Biochemist: This site on acidic phospholipase A2 from Notechis scutatus scutatus sets a greasy phenylalanine and valine among charged and polar side chains. How does a binder satisfy both kinds of surface?

The target is: NVAQFDNMIECANYGSRPSWHYMEYGCYCGKEGSGTPVDELDRCCKAHDDCYTEAEKRRCHPKFSAYSWKCGSDGPTCDPETGCKRTVCDCDATAAKCFAKAPFNQANWNIDTETHCQ

The starting 74-residue minibinder is: KLSKEKKKELKEVLKEILKSIKFKGYISEKEKEKLIKDENLTDEDFEEIFDFLFDMYPYFFPKQKEKVKEILSQ

Structural biologist: Initially, binder I27, L35, I49 and F52 surround target F64, while charged residues form salt bridges nearby. The structures are modeled, so every binding effect is a prediction, not a measurement.

Biochemist: Does Y26I+L35H+F52R hurt or help binding?

Structural biologist: It's predicted to hurt badly. Binder Y26 originally touches target V2 and hydrogen-bonds to D6 and K63. Binder L35 meets target F64, and F52 meets target N1, V2 and F64. The mutant has no reliable placement, perhaps because histidine and arginine suit that greasy patch poorly.

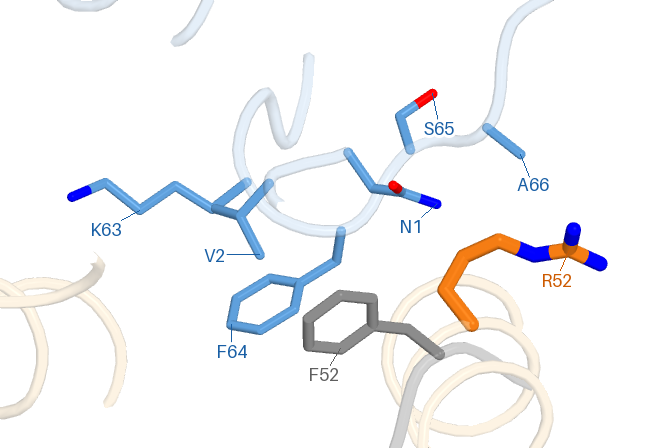
F52R near target N1, V2 and F64, with the old side chain gray, the new orange and target residues blue. The close-ups each come from a single predicted structure, whose polar contacts are dashed; some don't hold up in repeat predictions, and the text doesn't count them.

Biochemist: Does binding get worse or better with Y26L+D43A+E47A?

Structural biologist: Slightly better, by prediction, so this becomes our template. In the binder's loop, leucine keeps the contact with target V2 and the backbone hydrogen bond to K63, but loses the bond to D6. Positions 43 and 47 make no lasting target contact before or after, leaving the gain unexplained.

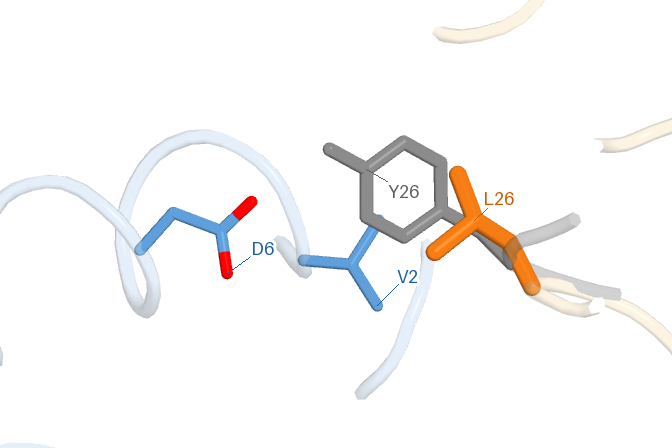
Y26L beside target V2 and D6.

Biochemist: What does K30R+N40Q+E48F do to affinity?

Structural biologist: It sharply lowers predicted affinity. Template K30 pairs with target E32, N40 grazes target R59, and E48 bonds with target S65 and K85. No convincing complex emerges. Phenylalanine cannot replace glutamate's polar bonds, though any of the three mutations could contribute.

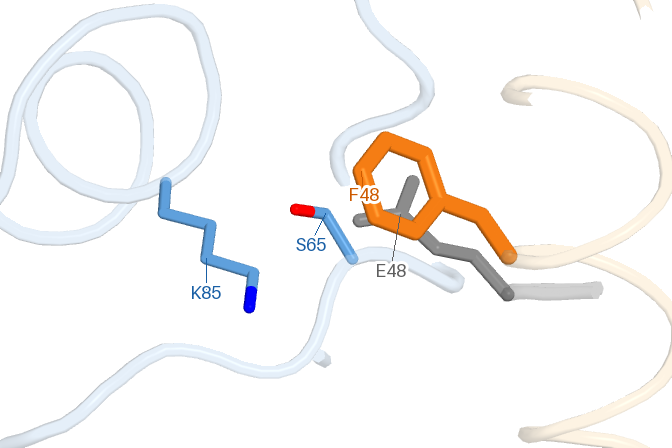
E48F beside target S65 and K85.

Biochemist: What would you expect from L26D+K30H+F52Y?

Structural biologist: Expect roughly unchanged binding, so the template stays. Binder D26 keeps leucine's contacts, plausibly because a backbone bond needs no particular side chain. H30 only brushes target E32, and Y52 retains target N1 and F64 but loses V2. Binder E31 also approaches the like-charged target E56.

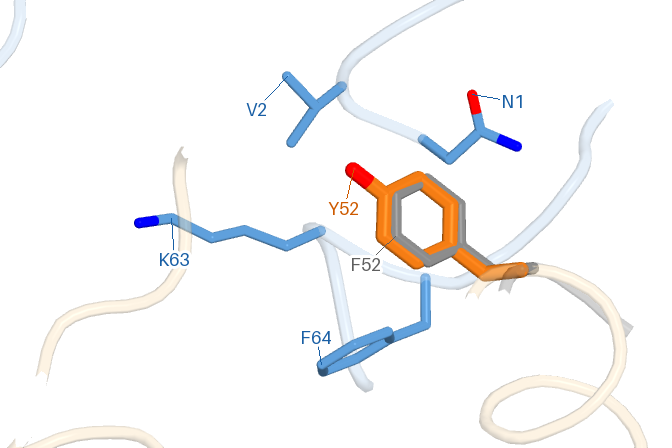
F52Y with target N1, V2, K63 and F64.

Biochemist: How would L35H+D45S+E48Y fare against the template?

Structural biologist: Far worse, the modeling suggests. These replace the binder's partners for target F64, H61, and S65 and K85, respectively. Without a dependable bound structure, I can't separate their effects.

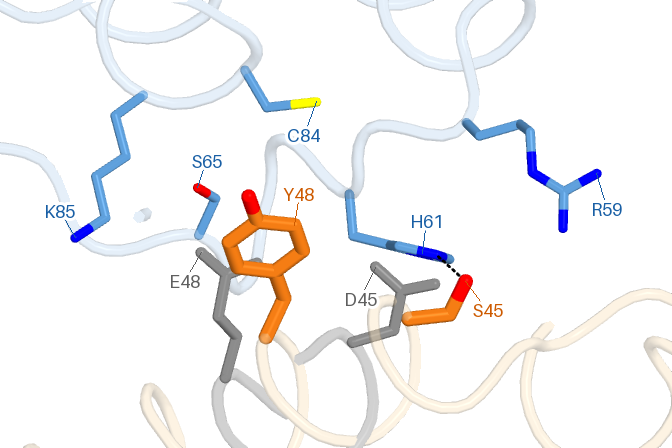
E48Y+D45S near target R59, H61, S65 and K85.

Biochemist: Is binding enhanced by D45T+E48N?

Structural biologist: No, predicted binding is greatly diminished. In the template's third helix, D45 rests against target H61 while E48 engages target S65 and K85. The mutant finds no clear docking position, suggesting that one or both acids help seat this helix.

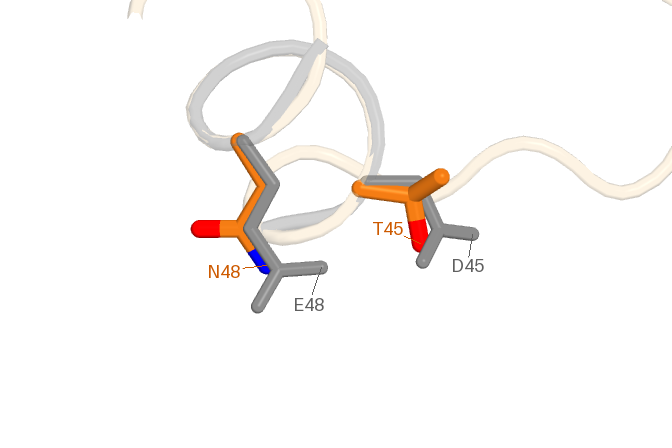
E48N+D45T, with the old binder overlaid on the new pose and no target residue close enough to draw.

Biochemist: Does D45Q+F52Y hurt or help?

Structural biologist: It hurts severely in the prediction, leaving no trustworthy contacts to read. Since F52Y is tolerated in the earlier combination, suspicion falls on D45Q. A short carboxylate may suit target H61 better than a longer, neutral amide.

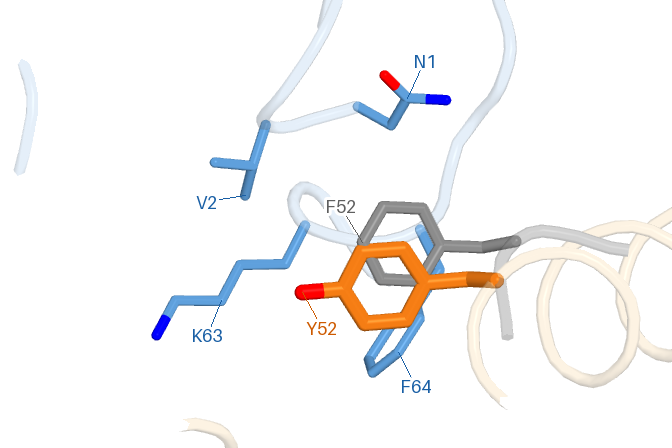
F52Y near target N1, V2, K63 and F64.

Biochemist: Is binding worse or better with N40F+E48N?

Structural biologist: Worse, as computed. Binder position 40 goes from grazing target R59 to lying against it with a backbone hydrogen bond, and binder L41 gains target H61. But N48 merely skims target F64 and S65, losing the bonds to S65 and K85. That loss may outweigh the added packing.

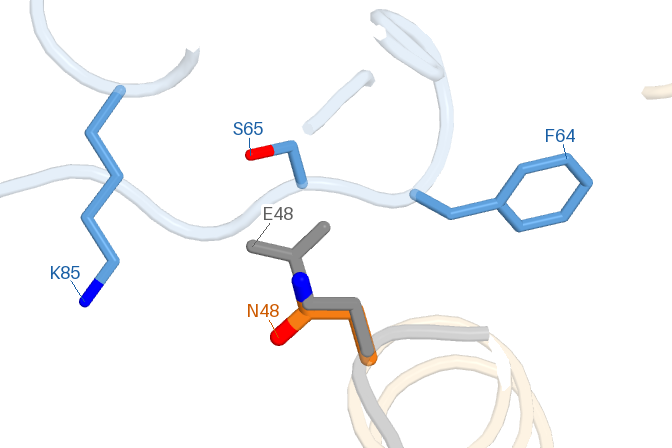
E48N with target F64, S65 and K85.

Biochemist: What does K30R+D45W+F52Q do to affinity?

Structural biologist: Modeled affinity falls steeply, and the binder's placement becomes uncertain. Arginine keeps the charge that faces target E32, but tryptophan may crowd target H61, and glutamine removes a ring from target N1, V2 and F64. None is tested alone.

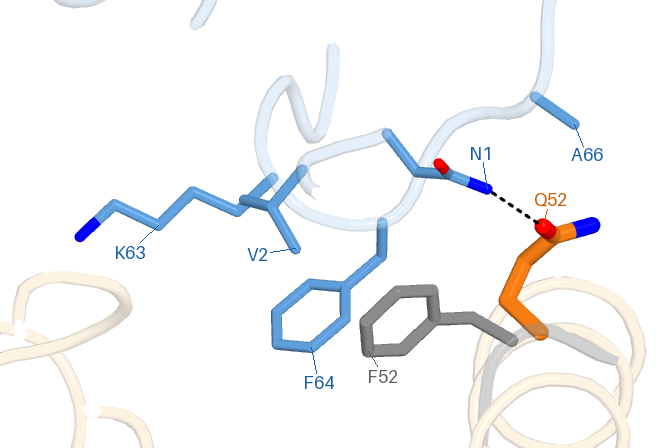
F52Q near target N1, V2 and F64.

Biochemist: What would you expect from A47E+F61L?

Structural biologist: Expect weaker binding. Neither binder position steadily touches the target, before or after, and binder K30 and N40 actually gain packing against target E32 and R59. The contacts don't explain this; F61, in the fourth helix, might support the binder's fold.

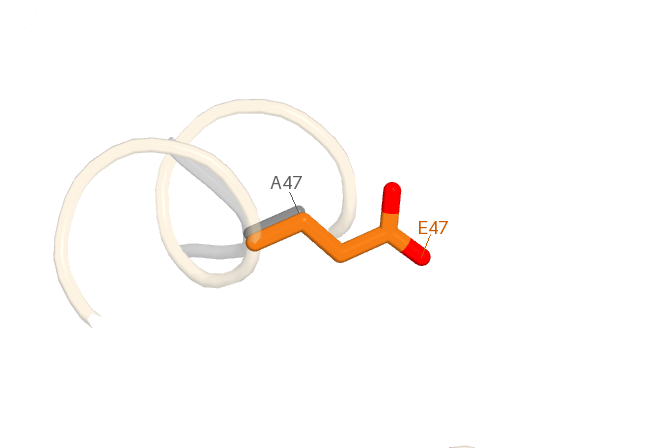
A47E, with no target residue near enough to show.

Biochemist: How would L2Y+I27L+P62A fare against the template?

Structural biologist: Better, by prediction, and it becomes the new template. Binder loop residue 27 still meets target F64, while positions 2 and 62 remain outside the interface. Binder K30 and E48 lose their salt bridges to target E32 and K85, and binder E31 loses packing against target K63. Leucine's different branching may fit the ring better, but the contacts don't establish the cause.

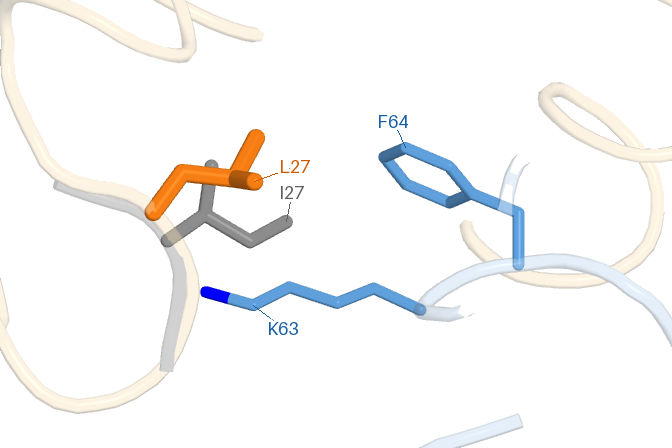
I27L beside target K63 and F64.

Biochemist: Does K19N+N40D+A47E enhance binding?

Structural biologist: No, predicted binding is essentially unaltered, and the template stands. Binder D40 preserves asparagine's backbone hydrogen bond to target R59, while positions 19 and 47 still lack stable contacts. Binder K24 gains a salt bridge to target E24, and binder L26 settles against target K63 and F64, without evident benefit.

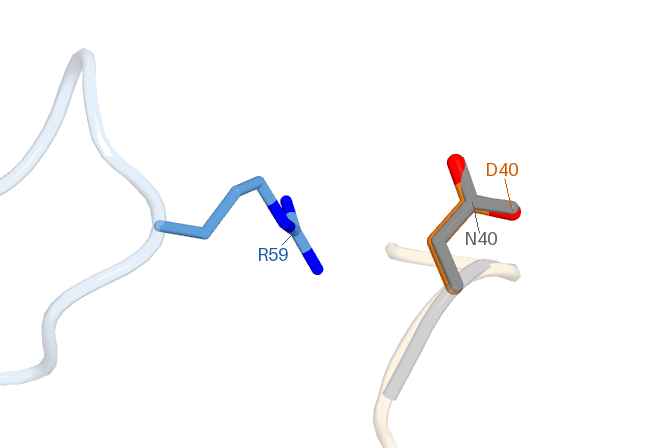
N40D beside target R59.

Biochemist: Does L26T+L35F+L53I hurt or help?

Structural biologist: It's predicted to hurt greatly. Template L26 makes the backbone bond to target K63, L35 contacts target F64, and L53 just reaches that ring. The mutant yields no credible arrangement. Phenylalanine might overfill position 35, or the beta-branched threonine and isoleucine might disturb the backbone.

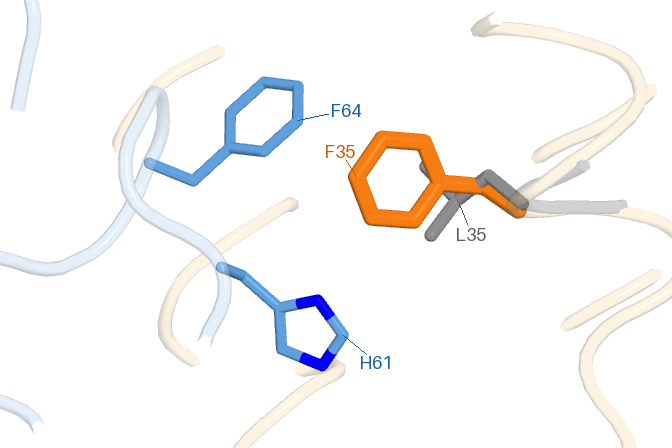
L35F near target H61 and F64.

Biochemist: Does binding get worse or better with E9K+L53F?

Structural biologist: Slightly better in the prediction, so both mutations are kept. On the binder's third helix, F53 presses against target F64, which leucine only brushes, and binder M56 gains contact with target A3. Position 9 stays out of steady contact, so the larger ring is the likelier contributor, although it isn't isolated.

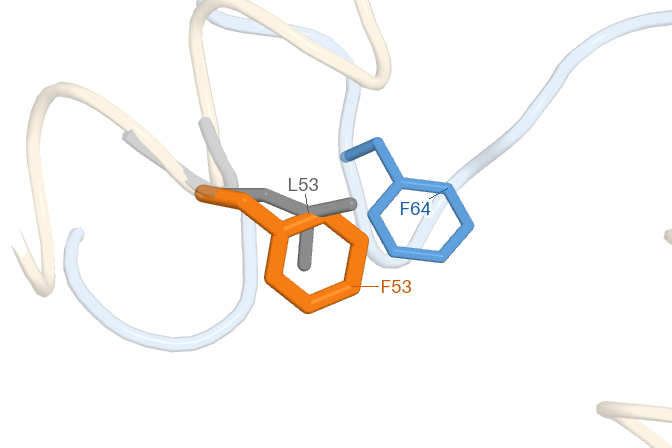
L53F beside target F64.

Biochemist: Which design is best overall?

Structural biologist: The one carrying L2Y+E9K+Y26L+I27L+D43A+E47A+L53F+P62A. Its predicted binding is far better than the starting design's, with moderate confidence in the interface.

Its sequence is: KYSKEKKKKLKEVLKEILKSIKFKGLLSEKEKEKLIKDENLTAEDFAEIFDFFFDMYPYFFAKQKEKVKEILSQ

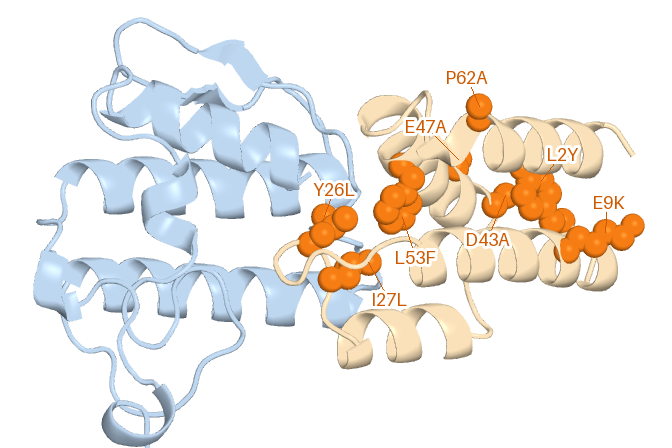
The final complex, with the target pale blue, the binder pale orange and side chains changed from the start as orange spheres.

Biochemist: So what does this target want from a binder?

Structural biologist: The predictions favor a hydrophobic cradle for target F64: aliphatic side chains at binder 27, 35 and 49, and aromatics at 52 and 53. Alongside, binder L26 and M56 cover target V2 and A3. They also favor keeping binder D45 against target H61 and binder E48 hydrogen-bonded to target S65. Salt bridges from binder E31 and D38 to target K63 and R59 persist, though neither is tested, while those to target E32 and K85 seem dispensable.

Binder 26 and 40 make backbone bonds and tolerate some variation. The predictions argue against replacing the acids at 45 and 48, putting histidine or phenylalanine at 35, or giving up the ring at 52, although each warning rests on combined mutations.